# Reading a Binder Interface, One Substitution at a Time

The most distinctive residue of this site is a phenylalanine on an exposed helix face, where a binder's greasy side chains can gather around it. The target is a putative gamma-glutamylcyclotransferase from Aspergillaceae, and the binder is a small protein of strands and helices. Structures and binding outcomes alike come from computational prediction, not from experiment.

Target sequence: MADGNQPSLMVRKFIAASKNPPKLTEKRRAFRKQFYFFYGTLMDPATLARVLQRDRAPDVRPATTVGPRLKLWGEYPARPKGSGNEVIRGVACMIESQEEADRLAAYETEMYAVKGCPIYFDDGEDSGGLTFYWVGDESLLREGTFDLKDWLLRG

Starting binder sequence: GRRRWVPVSIEIPLEALKGLENPEEFIKELNDELDVDVYMEGDKIKILLVAEVEDEEEAYELLEAFEEAVRSNEDFDAETLKNMLAFMAYLLQ

Modelled complex:
């Protein structure tokens, strides 16, 4: 293969970045519809509907993601920073506006932020979206498990 | 919709990362600084990320290019991996 045996443009870009990483500029954030994965109180459709300000129960779909073992902040589950290969059971729901995203962020407070995550729906569809993770003081987290039904009974 | 979310997995053997003294600290650094999920699985580092693409083939072509760049890098080490992952994460957002 004469002269046509060069690595692709993208391969050359990865090699260049490996040695001299480009200066990455902050991207402008524009809202787009995307799934959010929930593993705590927002797995309850009534709670989620109230937070999103929807007139009826949202279409929540059972799903899993992968990550570190969940911990507790008080009675609430928290995905700690870092990684893991634990299968995390939850639900996913399409979030359809910036206003809904803002309401979710307010409900979770500044102690949580969003990050990307894979979303494996129980029907076999592979997808992705955002999930909330703990950005507060790690020393506030304890070992334990969250029980949605128990939480709903106390409320 | 027009754009799809495609989960992508990359596996790097620890022995491929020359000069790496503290894998746990390196993995924490990657997780703290990049929008990826990185963890140890046996003697390998497994990296999970989610591509937002219009066509699933785009994600797989990026993964293939990443893997070929790994094979082509004579002195592949932790800093090299971190730089390539930062660029890949940037491209996928």
């Amino acid at each position: 293969m004469a002269d046509g045996n060069q690595p692709s443009l993208m391969v050359r870009k990865f090699i260049a970045a490996s040695k001299n990483p480009p200066k990455l500029t902050e991207k402008r954030r524009a809202f787009r519809k995307q799934f959010y994965f929930f593993y705590g109180t927002l797995m309850d459709p009534a709670t989620l509907a109230r937070v999103l300000q929807r007139d009826r129960a949202p279409d929540v779909r059972p799903a899993t993601t992968v990550g570190p073992r969940l911990k507790l902040w008080g009675e609430y589950p928290a995905r700690p920073k870092g990684s893991g290969n634990e299968v995390i059971r939850g639900v996913a729901c399409m979030i359809e506006s910036q206003e809904e995203a803002d309401r979710l962020a307010a409900y979770e407070t500044e102690m949580y932020a969003v990050k990307g995550c894979p979303i494996y729906f129980d029907d076999g569809e592979d997808s992705g979206g955002l999930t909330f993770y703990w950005v507060g003081d790690e020393s506030l987290l304890r070992e334990g498990t969250f029980d949605l039904k128990d939480w709903l009974l106390r409320g | 919709g027009r754009r799809r979310w495609v989960p992508v997995s990359i596996e790097i053997p620890l022995e491929a990362l020359k000069g790496l003294e503290n894998p746990e600290e390196f993995i924490k650094e990657l997780n703290d600084e990049l929008d990826v999920d990185v963890y140890m699985e046996g003697d390998k580092i497994k990296i999970l990320l989610v591509a937002e693409v219009e066509d699933e083939e785009e994600a797989y072509e990026l993964l293939e290019a990443f893997e070929e760049a790994v094979r082509s890098n004579e002195d592949f080490d932790a800093e090299t991996l971190k730089n390539m992952l930062a660029f890949m994460a940037y491209l996928l957002q």

The phenylalanine is Phe14 of the target. In the starting model, the binder's helices 2 and 3 cover it, along with the target's Met10, Ala17 and Ser18. The binder's strands lie against a more polar region: Arg32, Gln34, Arg79, the Gly82–Asn85 loop and the strand around Lys115–Pro118. Each candidate below is compared with the parent, the best design so far.

## 1. D37N

Binder Asp37, on strand 2, forms salt bridges with target Arg79 and Lys115. The substitution replaces its acid with a neutral amide of similar size.

The D37N mutant is predicted to bind the target far more avidly than the parent, and it becomes the new parent. Asn37 hydrogen-bonds to Arg79 and to the backbone of Gly116, while the backbones of binder Asn31 and Val36 now bond to Lys115. Plausibly, a neutral polar group suits this spot better than a charge.

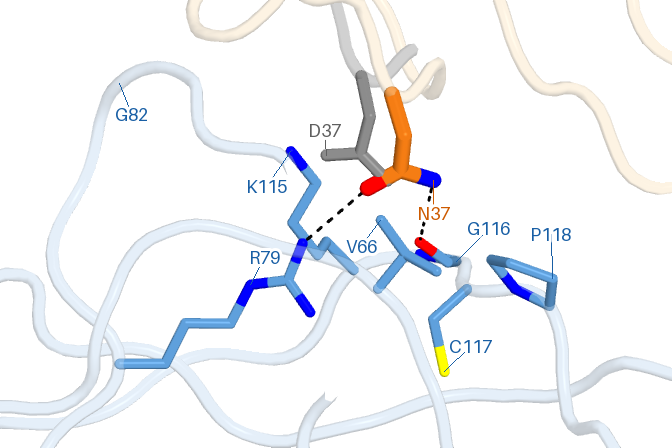
D37N, shown with target Arg79, Lys115 and Gly116; the old side chain is gray, the new one orange and the target's residues blue. Dashes in these pictures mark polar contacts in a single prediction; a bond that most other predictions lack is treated as absent in the text.

## 2. Y39S

Consider Y39S. Binder Tyr39, also on strand 2, lies against Gly84 and Asn85 in a target loop. Serine is much smaller and has no ring.

Relative to the parent, the predicted affinity of this candidate is lowered, so the parent stays. Ser39 makes only slight contact with Ser83, and binder Leu48 loses its packing on Val66. The likely reason is lost size: serine cannot cover the loop as tyrosine does.

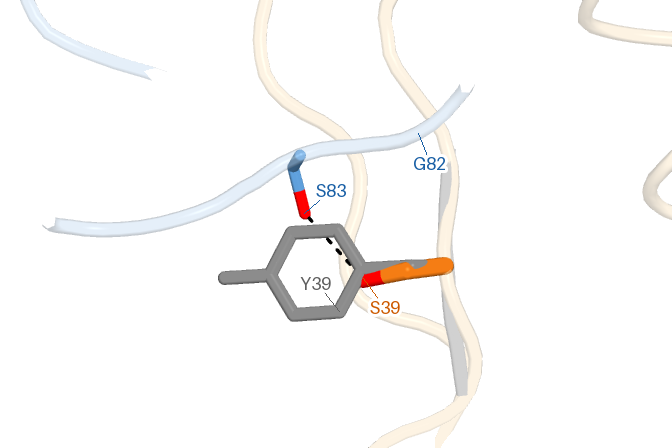
Y39S near target Gly82 and Ser83, with the old binder laid onto the new pose.

## 3. A65W + F87L

Binder Ala65, on helix 2, packs against Met10, Val11 and Phe14. Phe87, on helix 3, packs against Lys13, Phe14, Ala17 and Pro22. One substitution adds a large ring; the other removes one.

Binding to the target is what is examined for this candidate, and the prediction is a loss relative to the parent, which is kept. Trp65 reaches Ser8 but gives up Phe14, and Leu87 keeps only Phe14 and Ala17. Reduced cover over Phe14 may contribute, though the pair cannot be separated.

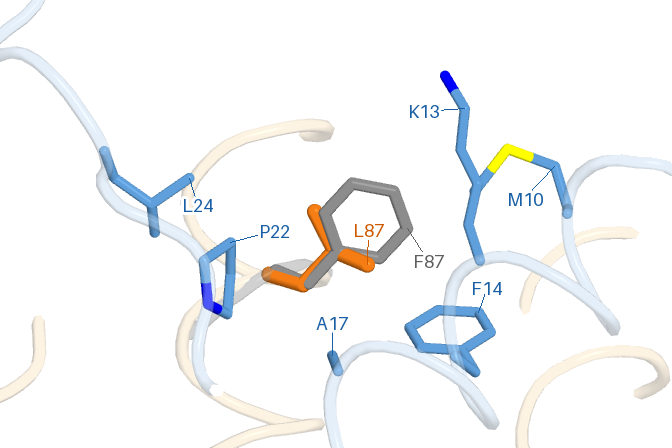
F87L, shown with target Phe14, Ala17 and Pro22.

## 4. L48F + A65G

Leu48, on binder strand 3, packs on target Val66. Ala65 again sits against Met10, Val11 and Phe14. Here the strand residue grows and the helix residue shrinks to glycine.

Engineered into the parent, this pair is predicted to loosen binding greatly, and the parent is unchanged. The model offers no reliable placement for the complex, so there are no new contacts to read. Glycine is known to make helices more flexible, which may matter, but the larger Phe48 could be equally to blame.

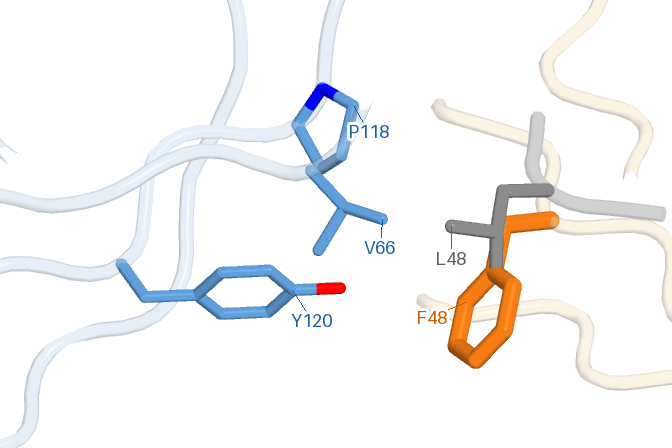
L48F near target Val66, Pro118 and Tyr120, with the candidate laid onto the earlier design's pose.

## 5. D35W

Asp35, in a binder loop, uses its side chain to hydrogen-bond to the backbone of target Gly116. Tryptophan swaps a small acid for a large aromatic.

The D35W mutant is predicted to bind the target less avidly than the parent, which stays in place. Trp35 packs on Lys115 and Leu130, but the bond to Gly116 is gone, as are Val36's backbone bond to Lys115 and Asn37's bond to Arg79. The added surface contact probably does not repay the lost polar ones.

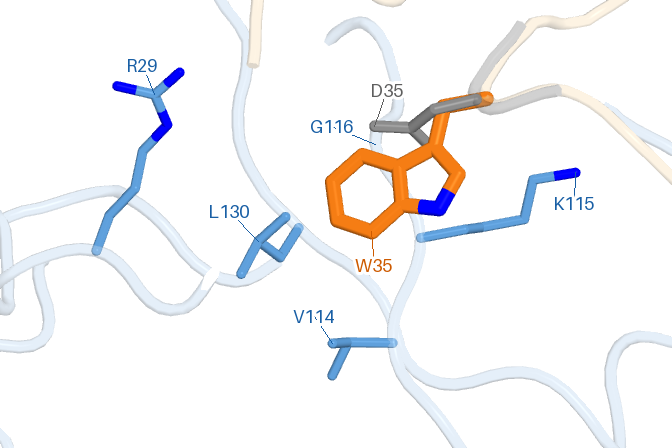
D35W, shown with target Lys115, Gly116 and Leu130.

## 6. N83R

Consider N83R. Asn83, on binder helix 3, hydrogen-bonds to the backbone of target Ser18 and packs on Ser18 and Pro21. Arginine is longer and positively charged.

Relative to the parent, the affinity is predicted to be neither raised nor lowered, and the parent is retained. Arg83 keeps the same bond and the same packing, which probably explains the parity.

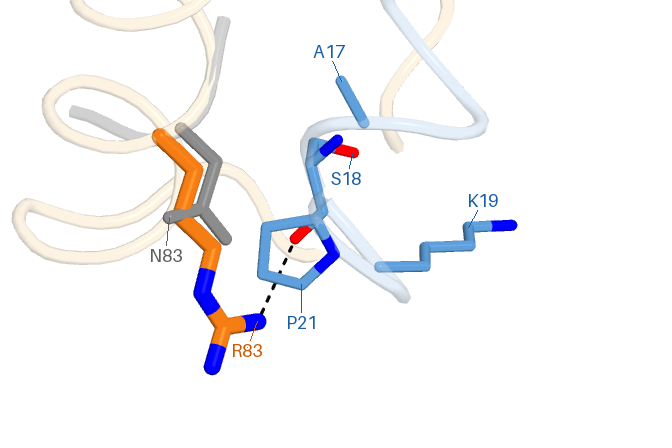
N83R, shown with target Ser18 and Pro21.

## 7. Y39D + A65L

Tyr39 packs on Gly84 and Asn85, and Ala65 on Met10, Val11 and Phe14. This candidate puts an acid at the first position and a bulkier greasy residue at the second.

Binding to the target is again what is examined, and the prediction is a large loss relative to the parent, which is kept. Asp39 touches only Asn85, and Leu65 contacts its old neighbors only lightly. Binder Asn73 also loses its hydrogen bond to Ser18. Leucine may be too large for the space alanine fills, but the shares of blame are unknown.

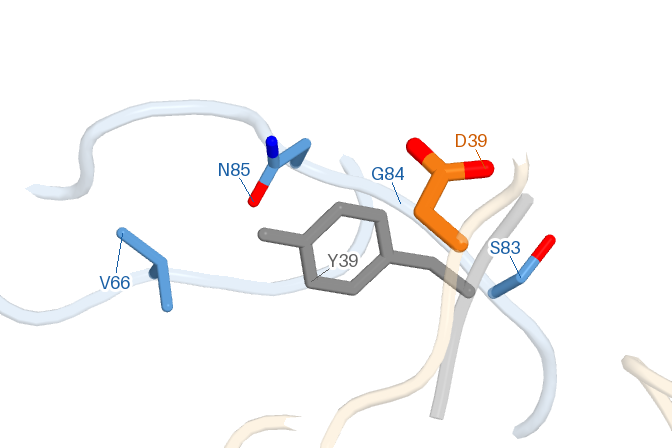
Y39D, shown with target Ser83, Gly84 and Asn85.

## 8. V38N + F87W

Val38, on binder strand 2, makes only marginal contact with Ser83 and Gly84. Phe87 packs on Lys13, Phe14, Ala17 and Pro22. The substitutions bring in a polar side chain and a larger aromatic.

Engineered into the parent, they are predicted to loosen binding greatly, and the parent remains. No dependable pose emerges. Tryptophan's extra bulk may not fit around Phe14, but V38N could also be responsible.

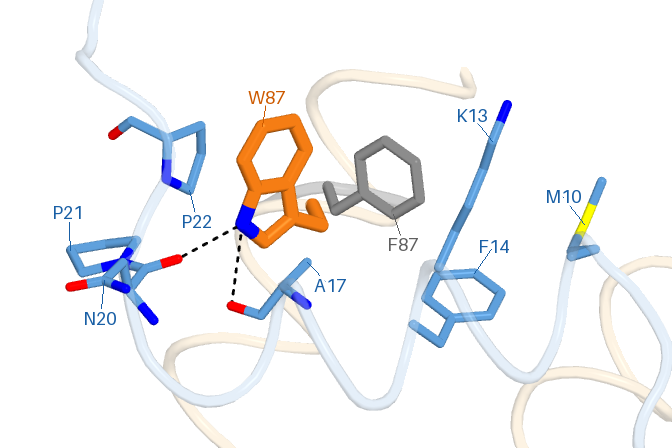
F87W, shown with target Phe14, Ala17 and Pro22.

## 9. Y39I

Tyr39 and its packing on Gly84 and Asn85 are tested once more, this time with isoleucine, which is greasy but not aromatic.

The Y39I mutant is predicted to bind the target less avidly than the parent, which stays. Ile39 still packs on both residues, though Leu48 loses Val66. Since contact with the loop survives, the missing aromatic ring is a reasonable suspect.

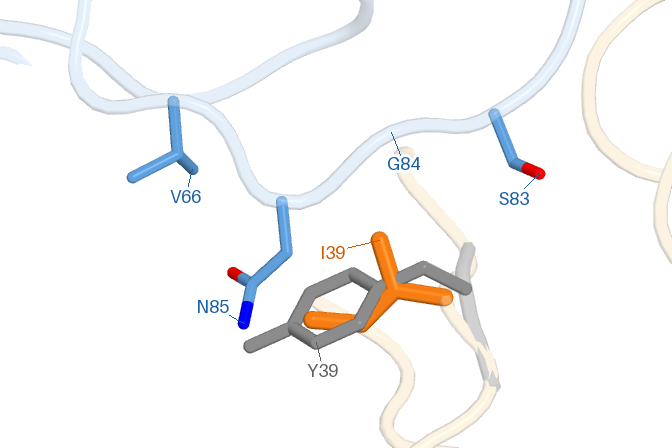
Y39I, shown with target Val66, Gly84 and Asn85.

## 10. P7A + F87R

Consider P7A + F87R. Pro7, on binder strand 1, packs on Tyr120, Asp126 and Ser127; Phe87 packs on Lys13, Phe14, Ala17 and Pro22. One side chain is trimmed, and the other becomes charged.

Relative to the parent, the predicted affinity is greatly lowered, and the parent is kept. The complex has no trustworthy pose. A positive charge beside Phe14 and Lys13 is a likely problem, although P7A is not tested separately.

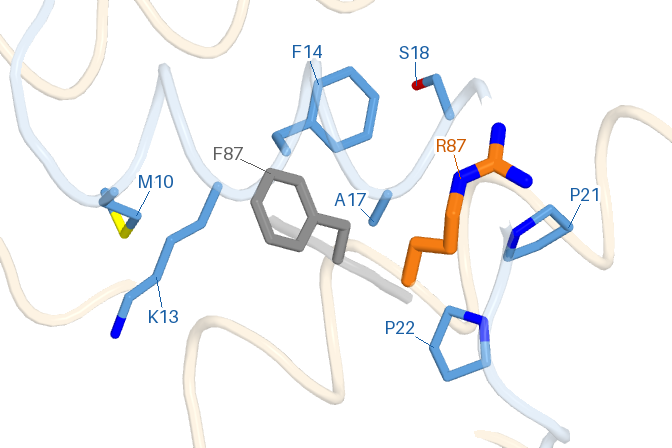
F87R, shown with target Lys13, Phe14 and Ala17.

## 11. R4K + M88L

Arg4, on binder strand 1, has no steady target contact. Met88, on helix 3, packs on Phe14. Both substitutions keep the general character of the side chain.

Binding to the target is what is examined, and the prediction is a gain over the parent, so this candidate becomes the new parent. Lys4 still lacks a steady contact, and Leu88 still packs on Phe14. Binder Leu91 moves from Met10 to Phe14, and Asn37 exchanges Arg79 for the backbone of Gly84. These shifts do not clearly explain the gain or divide the credit.

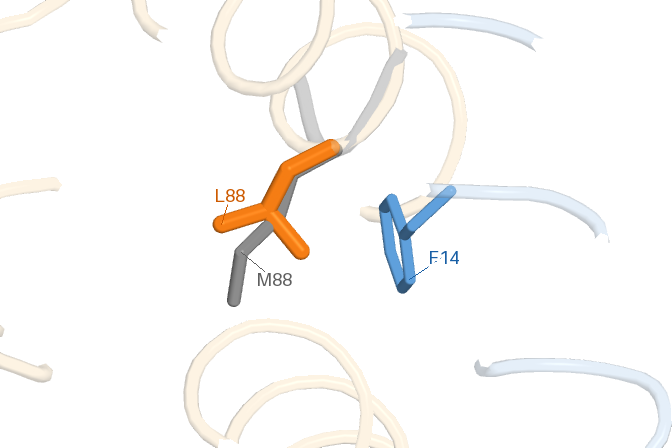
M88L, shown with target Phe14.

## 12. W5Y + L48T

Trp5, on binder strand 1, packs on Gln34, Ser127 and Gly128. Leu48 packs on Val66 and Pro118. The candidate carries a smaller aromatic and a more polar strand residue.

Engineered into the parent, the pair is predicted to loosen binding, and the parent stays. Tyr5 keeps Gln34 and Gly128, while Thr48 has no steady contact. Lost greasy packing at position 48 may contribute, but W5Y is not cleared.

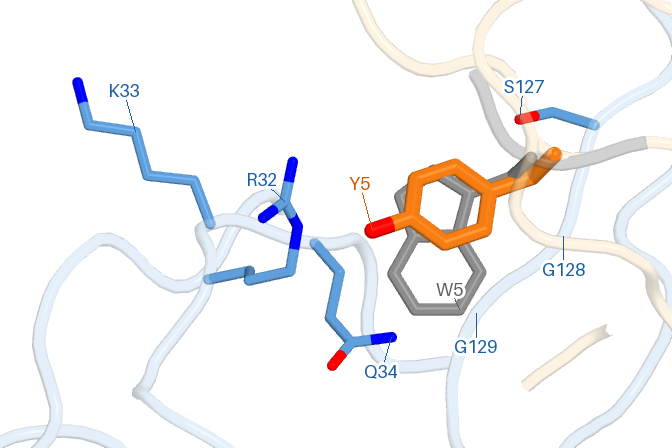
W5Y, shown with target Gln34, Ser127 and Gly128.

## 13. W5M + E52D

Trp5 again starts against Gln34, Ser127 and Gly128. Glu52, on binder strand 3, forms a salt bridge with Arg32. Methionine is flexible and unringed; aspartate is a shorter acid.

The W5M + E52D mutant is predicted to bind the target more avidly than the parent, and it becomes the new parent. Met5 packs on Gln34, Gly128 and Gly129, and its backbone pairs with that of Gly128. Asp52 keeps the salt bridge. The added strand pairing may help, though the substitutions are not tested apart.

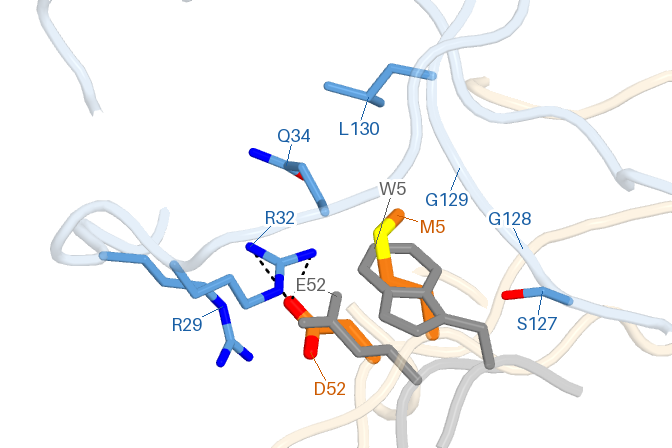
W5M + E52D, shown with target Arg32, Gln34, Gly128 and Gly129.

## 14. R3W + M5Y

Consider R3W + M5Y. Arg3, in a binder loop, packs on Arg29 despite their like charges. Met5 packs on Gln34, Gly128 and Gly129 and pairs with Gly128 through its backbone.

Relative to the parent, the predicted affinity is lowered, and the parent is kept. Trp3 moves to Arg32; Tyr5 keeps the backbone pairing but loses Gly129. These modest changes do not fully explain the loss.

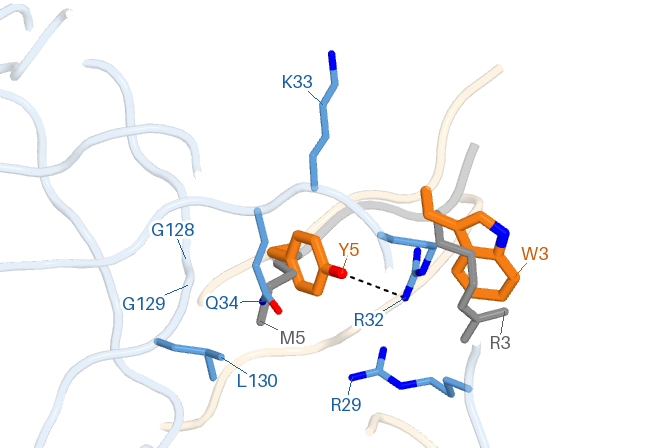
M5Y + R3W, shown with target Arg29, Arg32, Gln34 and Gly129.

## 15. P7L + A69T

Pro7 now packs on Pro118 and Ser127. Ala69, on binder helix 2, lightly touches Val11, Phe14 and Ile15. Both substitutions add bulk.

Binding to the target is what is examined, and the prediction is a loss relative to the parent, which stays. Leu7 packs on Pro118 and Tyr120, and Thr69 on Phe14 and Ile15. Meanwhile Met5 loses its backbone pairing with Gly128, and Ala65 loses Val11. The extra bulk may disturb neighboring contacts, but neither substitution can be singled out.

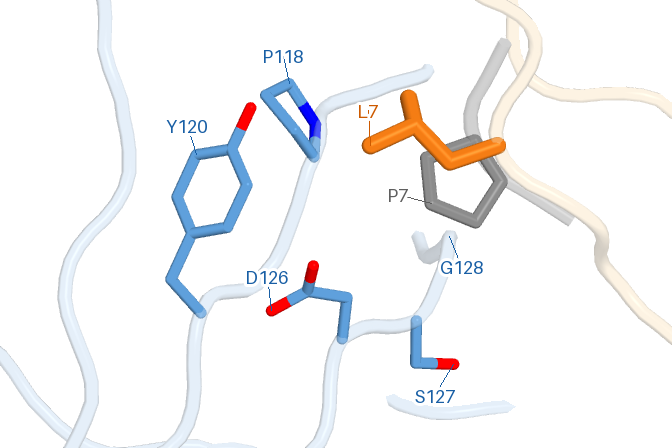
P7L, shown with target Pro118, Tyr120 and Ser127.

## The final design

The best design is the candidate from section 13, which carries D37N, R4K, M88L, W5M and E52D. It is predicted to bind far better than the starting design.

Final binder sequence: GRRKMVPVSIEIPLEALKGLENPEEFIKELNDELDVNVYMEGDKIKILLVADVEDEEEAYELLEAFEEAVRSNEDFDAETLKNMLAFLAYLLQ

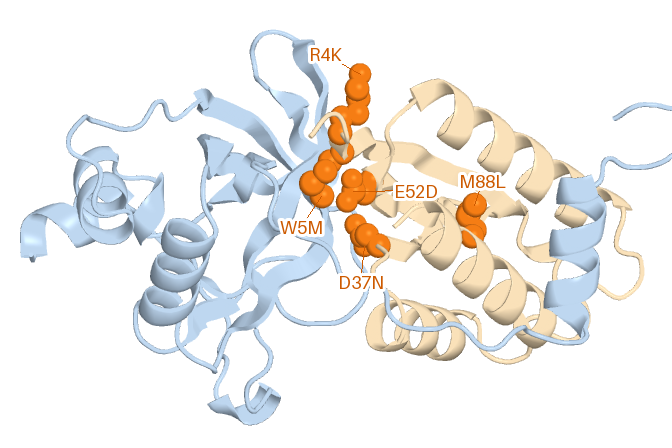
The whole final complex, with the target pale blue, the binder pale orange and the side chains that differ from the start as orange spheres.

## What this target wants from a binder

Around Phe14, the predictions favor a closely fitted greasy surface. Phe87 sits at its center, and every candidate replacing it does worse, though always alongside another substitution. Ala65 shows the same pattern with glycine, leucine and tryptophan, which hints that a small side chain fits best. Leucine is acceptable at position 88.

On the strands, the clearest lessons come from single substitutions. Position 37 favors neutral, polar asparagine over aspartate, even beside Arg79 and Lys115. Position 35 favors aspartate, which can reach the Gly116 backbone, over tryptophan. Position 39 favors tyrosine against the Gly84–Asn85 loop; neither serine nor isoleucine replaces it.

Other preferences are less certain. Methionine at position 5 and an acid at position 52, facing Arg32, belong to the best design, but they arrived together. Leucine at position 48 and proline at position 7 appear worth keeping. Position 83 tolerates either asparagine or arginine while the Ser18 contacts persist.

The predictions therefore advise against placing charge or extra bulk near Phe14, and against assuming that every basic patch wants an acid. They favor matching each side chain to its immediate surroundings.